User: A phenylalanine on the target's opening strand lies amid the binding site, flanked by a helix and several loops. The target is a prolyl oligopeptidase family serine peptidase from an uncultured Acetatifactor species, and the binder is an 80-residue miniprotein.

Target: MIDFYGLADMTISISEQEGDDIVPPWMLEEVLGVRYSREQAVSASALYQVTSSAPPHMILHGTNDHTVPMEQSVAYYEKLVEQGVRADLIEIERAQHGDDLFCQNQVKDKVIAFMR

Starting binder: SYYINIFPPRKPGLPPDEPNLTPNQIKFFADIISEYLGTPFTSDDFISLLRSIIARKRRRRKRPTKFDLIFIGITIEVDR

Folding the sequences together gives this model.
Amino acid sequence: MIDFYGLADMTISISEQEGDDIVPPWMLEEVLGVRYSREQAVSASALYQVTSSAPPHMILHGTNDHTVPMEQSVAYYEKLVEQGVRADLIEIERAQHGDDLFCQNQVKDKVIAFMR
Amino acid sequence: SYYINIFPPRKPGLPPDEPNLTPNQIKFFADIISEYLGTPFTSDDFISLLRSIIARKRRRRKRPTKFDLIFIGITIEVDR
């Protein structure tokens, strides 16, 4: 599994108290529906589907992502490691969400090497 | 086989079946797929694949799955 700046936990929405960019409420409503339940969010979230039988993962996320916080990928990585799954977390320094900084040859080489 | 998950941002005014990826991103993913398959896979091949995936999602409307719920997320299965 190779995951680029993914949304792993749909149970977390914008928190007015945190002040950081987190997943906007409109994004969750478009993905899950206007009146989604917590159970729907849990069942849709890859974070809560991780088992010890999950395949190896490479997870890539930008350190300046203000659309999908990097904490999404950190939590997913930590869950995979907790379950004994091989996982690599690749932080793309200064990259924003869907940034061309992911398109560097060294990033491509890491992805290809992981697939071999 | 490998699964590549991409979560491109929404872009207002983009046609509904058009992925919001830059030319560099399209080439980047096409190159990765080509290297894995050991055969040519062009940027146009990748665009056609993405449009097919998005068109399939537009026929959605049931209870979402983790793959169907990411309307701007794209999961690609790459199998030899």

How do they meet?

Advisor: Every structure and outcome here is computed, and none reflects a measured affinity. The binder's first strand pairs with target Ile2 and Phe4, while its first helix lies against Phe4 and the stretch from Asp100 to Arg116. Each candidate edits the current lead, initially the starting binder.

User: What about Ile6Met/Thr22Ala/Phe28Tyr? Ile6 touches target Tyr5, Thr22 hydrogen-bonds to Asp100, and Phe28 nestles among Phe4, Phe102, Cys103, Val107 and Lys108.

Advisor: The modelled interaction gets weaker. Tyr28 gains a hydrogen bond to the target's Phe102 backbone but leaves Val107, Met6 leaves Tyr5, and Ala22 has no hydroxyl for Asp100. Any of these could contribute.

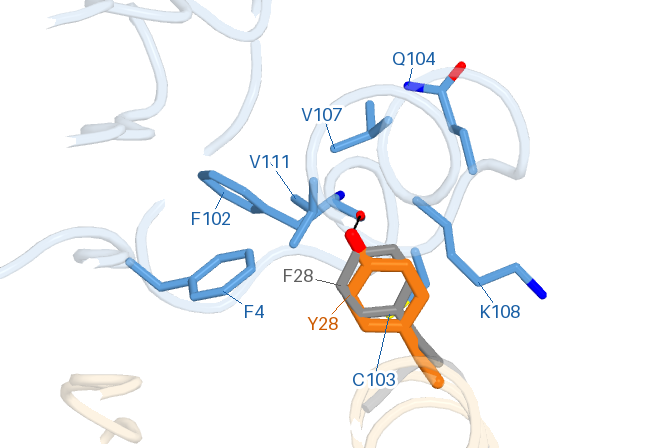
Phe28Tyr, old side chain gray and new orange, with target residues including Phe4, Phe102 and Val107 in blue. In every panel, a dashed line is a polar contact in that particular model; the text goes by what most predictions agree on, which may be fewer bonds.

User: And Asn5Met/Phe29Asn/Tyr36Val? Asn5 pairs with the target's strand and hydrogen-bonds to Asp3, while helix residues Phe29 and Tyr36 touch target Phe4 and Met115, respectively.

Advisor: Predicted affinity is much lower. The binder shifts, and although Val36 still reaches target Met115, positions 5 and 29 disengage. Losing both strand pairing and nonpolar cover for Phe4 probably hurts.

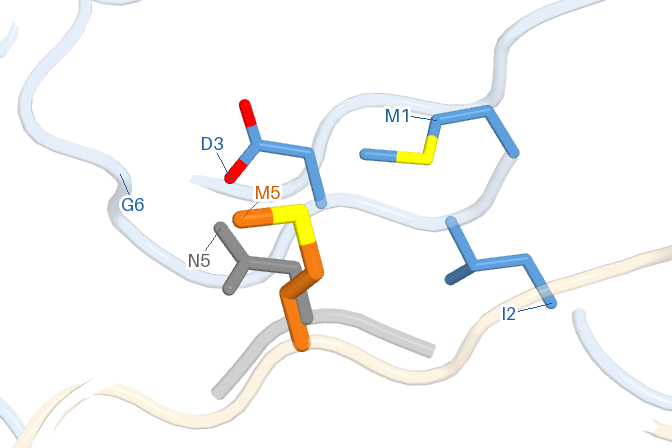
Asn5Met beside target Met1, Ile2 and Asp3.

User: How does Tyr3Leu/Phe29Arg/Ile32Val fare? Tyr3's backbone pairs with target Ile2, Phe29 meets Phe4, and Ile32 lies against Lys108, Val111 and Met115.

Advisor: It is predicted to be severely damaging. No reliable binding arrangement emerges, so contacts cannot explain it, though arginine seems a poor partner for a nonpolar patch.

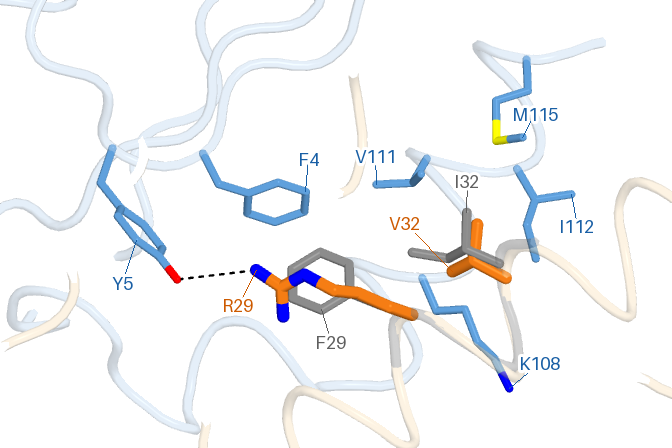
Ile32Val and Phe29Arg near target Phe4, Val111 and Met115.

User: Consider Tyr3Trp/Phe7Ser/Gln25His/Ile32Arg. Tyr3 and Ile32 sit as before, loop residue Phe7 touches target Tyr5, Leu7, Met27, Val68 and His97, and Gln25 hydrogen-bonds to Gly98 and Asp100.

Advisor: The modelled interaction gets far weaker. Trp3 keeps the pairing, but Ser7 retains only a backbone bond to target His97. His25 trades Asp100 for contacts including Tyr5, and Arg32 brings positive charge beside Lys108. The cause cannot be narrowed to one edit.

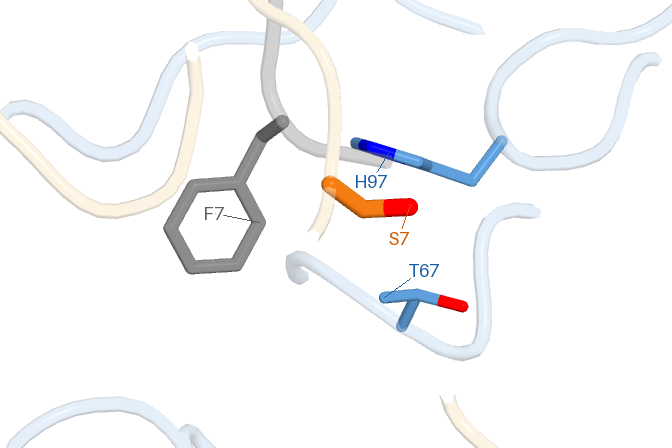
Phe7Ser near target Thr67 and His97, with the old binder laid onto the new pose.

User: What if Phe28Met comes alone, replacing the ring between target Phe4 and Phe102?

Advisor: It is predicted to be tolerated, without displacing the lead. Met28 keeps the same target neighbors except Val107, suggesting that a flexible nonpolar chain can substitute for the ring.

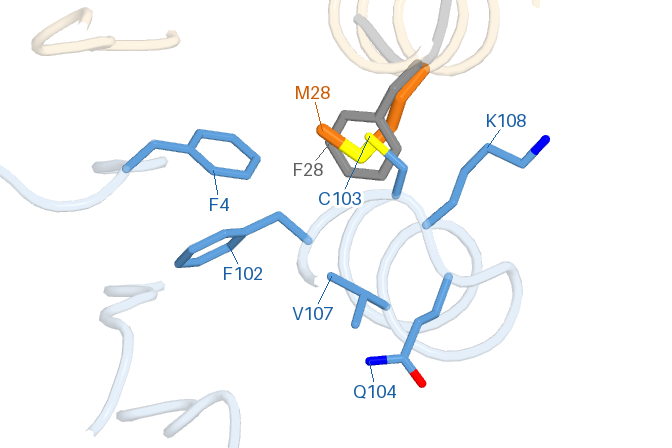
Phe28Met among target Phe4, Phe102, Cys103 and Lys108.

User: And Tyr2His? This strand residue touches target Phe114 and Met115, hydrogen-bonding to both backbones.

Advisor: Predicted affinity is higher, making this the current lead. His2 keeps only the contact and bond with target Met115. A smaller polar ring may fit the helix end more comfortably, but the contacts do not explain the gain.

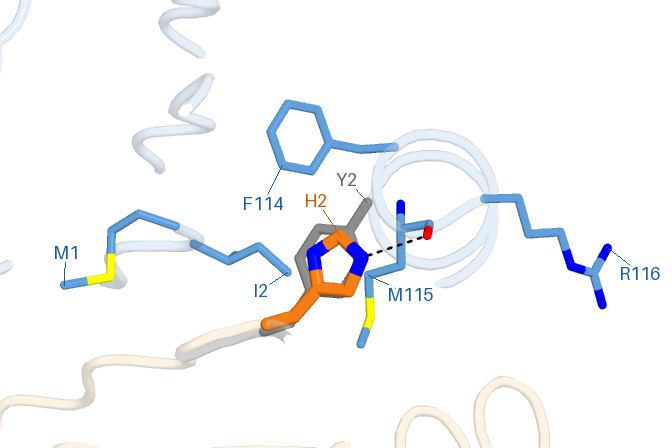
Tyr2His beside target Phe114 and Met115.

User: What comes of Asn24Arg/Lys66Leu/Ile70Tyr/Asp79Pro? Only Asn24 has a steady partner, hydrogen-bonding to target Asp100.

Advisor: The set is computed to be favorable and carries forward. The binder repositions, with Arg24 lying along target Asp100 and bonding to the Cys103 backbone, and Tyr70 reaching Ala46 and Gln49. Binder Glu35 switches its salt bridge from target Arg116 to Lys108. The added contacts may help, but the credit belongs to the group.

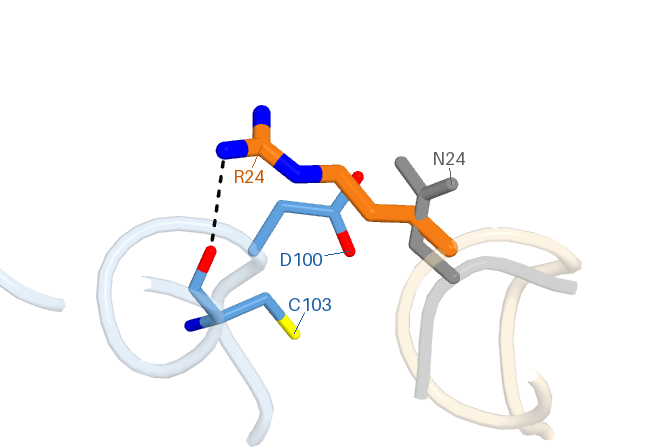
Asn24Arg beside target Asp100 and Cys103.

User: How about Thr22Ser/Leu50Ala/Thr65Ser? Thr22 bonds to target Asp100, and the others make no lasting contact.

Advisor: The modelled interaction gets stronger, so this becomes the current lead. Ser22 preserves the hydrogen bond, Ser65 grazes target Tyr36, and Ala50 stays clear. Nothing there obviously accounts for the improvement.

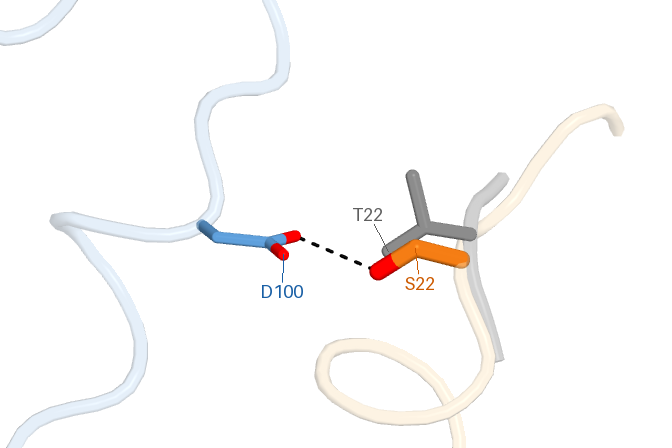
Thr22Ser beside target Asp100.

User: Take Tyr3Val/Glu35Asn/Arg63Lys/Tyr70Leu. Tyr3 adjoins target Met1 and Ile2, Glu35 bridges to Lys108, Arg63 has no partner, and Tyr70 now rests against Trp26 and Met27.

Advisor: The combination is computed to be unfavorable. Val3 keeps its contacts, Asn35 touches only target Ile112, and Leu70 swaps Trp26 for Val23. Losing the acid or the aromatic contact may matter, although binder Asp31 takes over the Lys108 bridge.

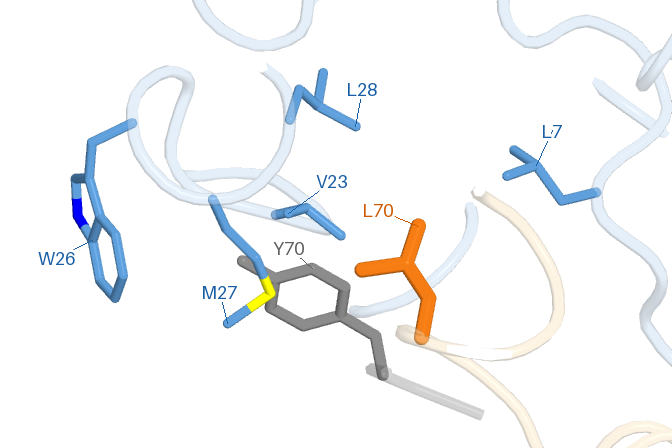
Tyr70Leu near target Val23, Trp26 and Met27.

User: And Arg24Tyr/Pro64Thr/Leu69Gly/Tyr70Lys? Arg24 meets target Asp100 and Cys103, Pro64 is free, Leu69 touches Val31, and Tyr70 covers Trp26 and Met27.

Advisor: Predicted affinity is about the same, and the lead stays. In a shifted pose, Tyr24 keeps both neighbors without the backbone bond, Gly69 loses contact, and Lys70 meets target Glu30. These positions appear adaptable.

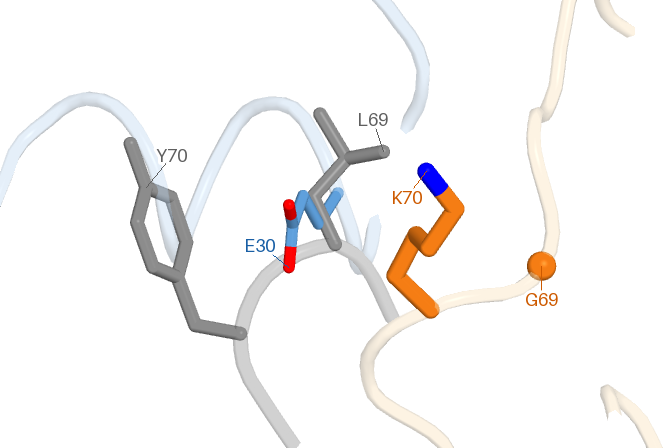
Tyr70Lys and Leu69Gly with target Glu30, the old binder laid onto the new pose.

User: What of Asn5Ile/Phe7Met/Phe29Ile/Tyr70Ile? Asn5 pairs with target Ile2 and Phe4, Phe7 now meets Tyr5, Gly6 and His97, Phe29 touches Phe4, and Tyr70 is as before.

Advisor: The modelled interaction weakens sharply. Ile5 loses its backbone bonds, Met7 leaves target His97, and Ile29 and Ile70 disengage. Binder Ile4 replaces Tyr3 in pairing with target Ile2, so a slipped strand may be part of the problem.

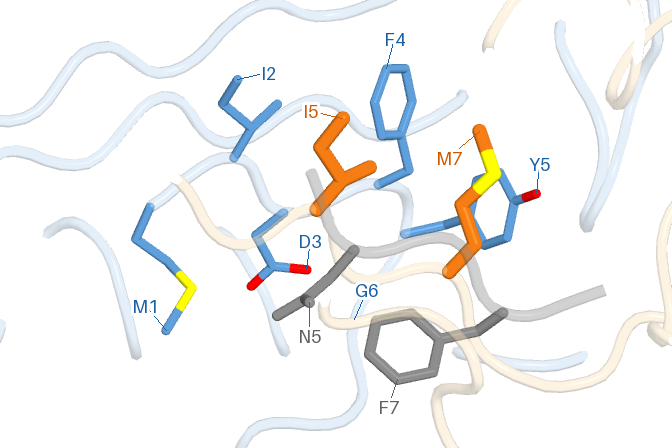
Phe7Met and Asn5Ile along target Met1 through Gly6.

User: Suppose the only edit is Ile32Trp, where isoleucine sits against target Lys108 and Val111.

Advisor: That is predicted to be highly damaging. Trp32 additionally reaches target Ile112 and Met115, but binder Phe28 loses Phe4. The bulky ring probably disturbs the neighboring fit, despite touching more of the target.

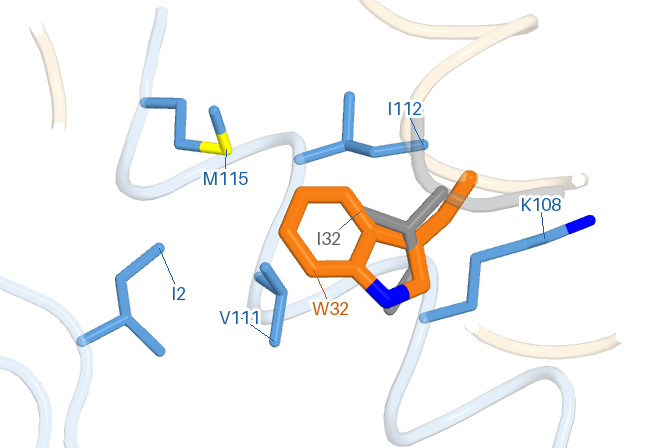
Ile32Trp among target Lys108, Val111, Ile112 and Met115.

User: What about Phe7Asn/Ser48Ala/Leu69Lys? Phe7 contacts target Tyr5, Gly6 and His97, Ser48 has no partner, and Leu69 touches Val31.

Advisor: Predicted affinity holds steady, leaving the lead in place. Lys69 lets go, while Asn7 keeps the old contacts and adds a hydrogen bond to the target's Phe4 backbone. In this lead, position 7 apparently needs no ring.

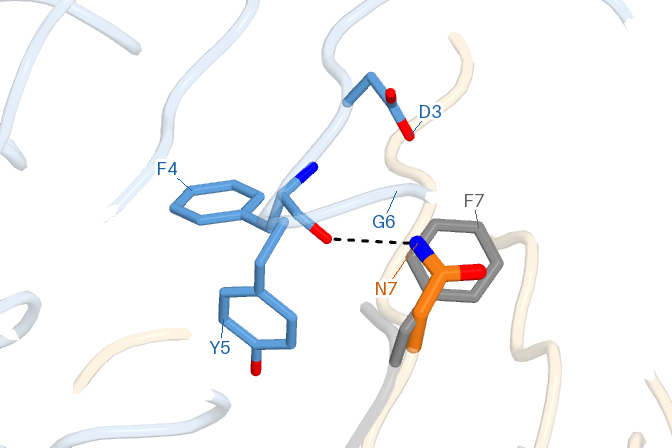
Phe7Asn beside target Phe4, Tyr5 and Gly6.

User: And Phe29Glu by itself, at the contact with target Phe4?

Advisor: It is computed to be strongly unfavorable, and the complex no longer settles into a credible pose. Replacing an aromatic partner with a charge likely disrupts the nonpolar core, consistent with the earlier candidates that edited Phe29.

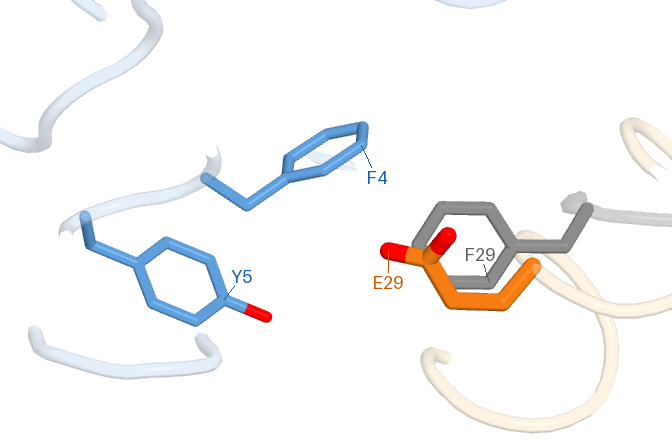
Phe29Glu near target Phe4 and Tyr5.

User: How does Phe29Trp/Pro64Ala/Leu69Phe compare? Phe29 touches target Phe4, Leu69 touches Val31, and Pro64 touches nothing steadily.

Advisor: Predicted affinity is lower. Trp29 still meets target Phe4, but binder Ile4 no longer does, and Phe69 loses Val31. Crowding by the larger ring is plausible, since other edits at 64 and 69 appear in tolerated candidates.

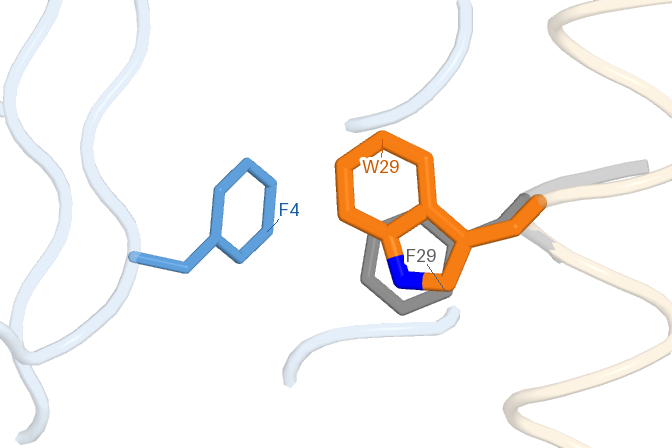
Phe29Trp beside target Phe4.

User: What does Phe46Leu do, in the binder's second helix and away from the target?

Advisor: The modelled interaction is essentially unchanged, as is the lead. Leu46 also stays off the interface, which probably explains the indifference, though binder Arg10 gains a salt bridge to target Glu30.

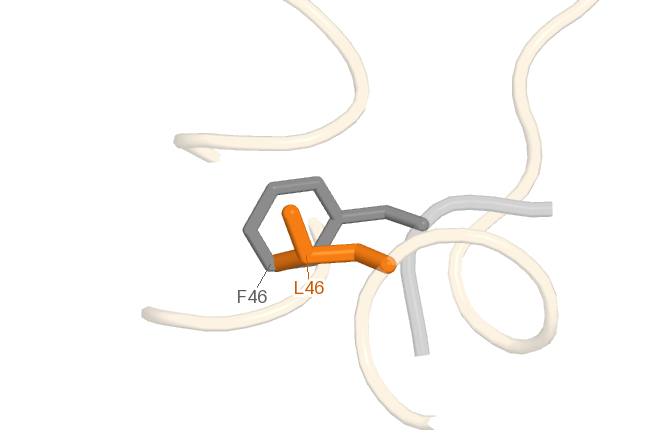
Phe46Leu, with no target residue close enough to draw.

User: And Arg24Asn, replacing the arginine that touches target Asp100 and bonds to the Cys103 backbone?

Advisor: The reversal is predicted to be neutral and is not kept. Asn24 hydrogen-bonds to target Asp100 again, suggesting that arginine is not needed to sustain the earlier gain.

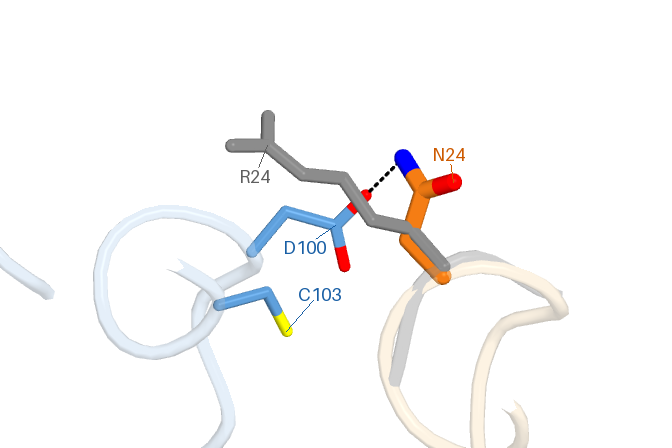
Arg24Asn beside target Asp100 and Cys103.

User: Which design comes out best, and what does this target want?

Advisor: The best carries Tyr2His/Thr22Ser/Asn24Arg/Leu50Ala/Thr65Ser/Lys66Leu/Ile70Tyr/Asp79Pro. Its interface is confidently modelled, and its predicted affinity is far higher than at the start.

Final binder: SHYINIFPPRKPGLPPDEPNLSPRQIKFFADIISEYLGTPFTSDDFISLARSIIARKRRRRKRPSLFDLYFIGITIEVPR

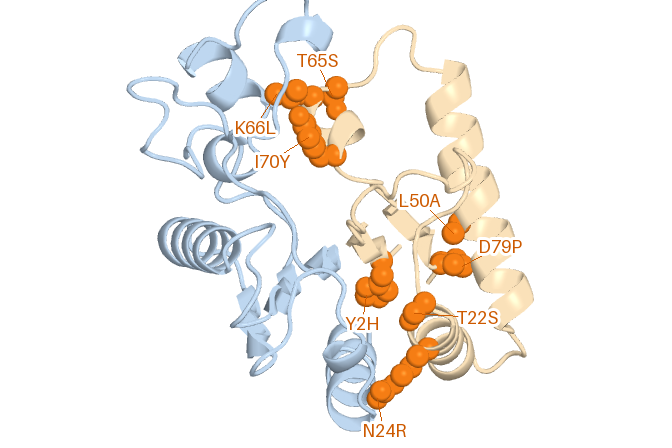
The final complex, target pale blue and binder pale orange, with side chains that differ from the start as orange spheres.

The predictions favor a binder strand that pairs with target Ile2 and Phe4 through positions 3 and 5, with histidine at 2 beside target Met115. On the binder's helix, they favor phenylalanine at 29 against target Phe4, phenylalanine or methionine at 28, and isoleucine at 32 against target Val111. Hydrogen-bonding side chains at 22 and 25 appear to suit target Asp100, and glutamate at 35 complements Lys108, though none of these is tested alone. Binder positions 7, 24, 46, 69 and 70 allow some variety. The changes to avoid, by these predictions, are charge or loss of the ring at 29, extra bulk at 32 and probably 29, and anything that unpairs the strands.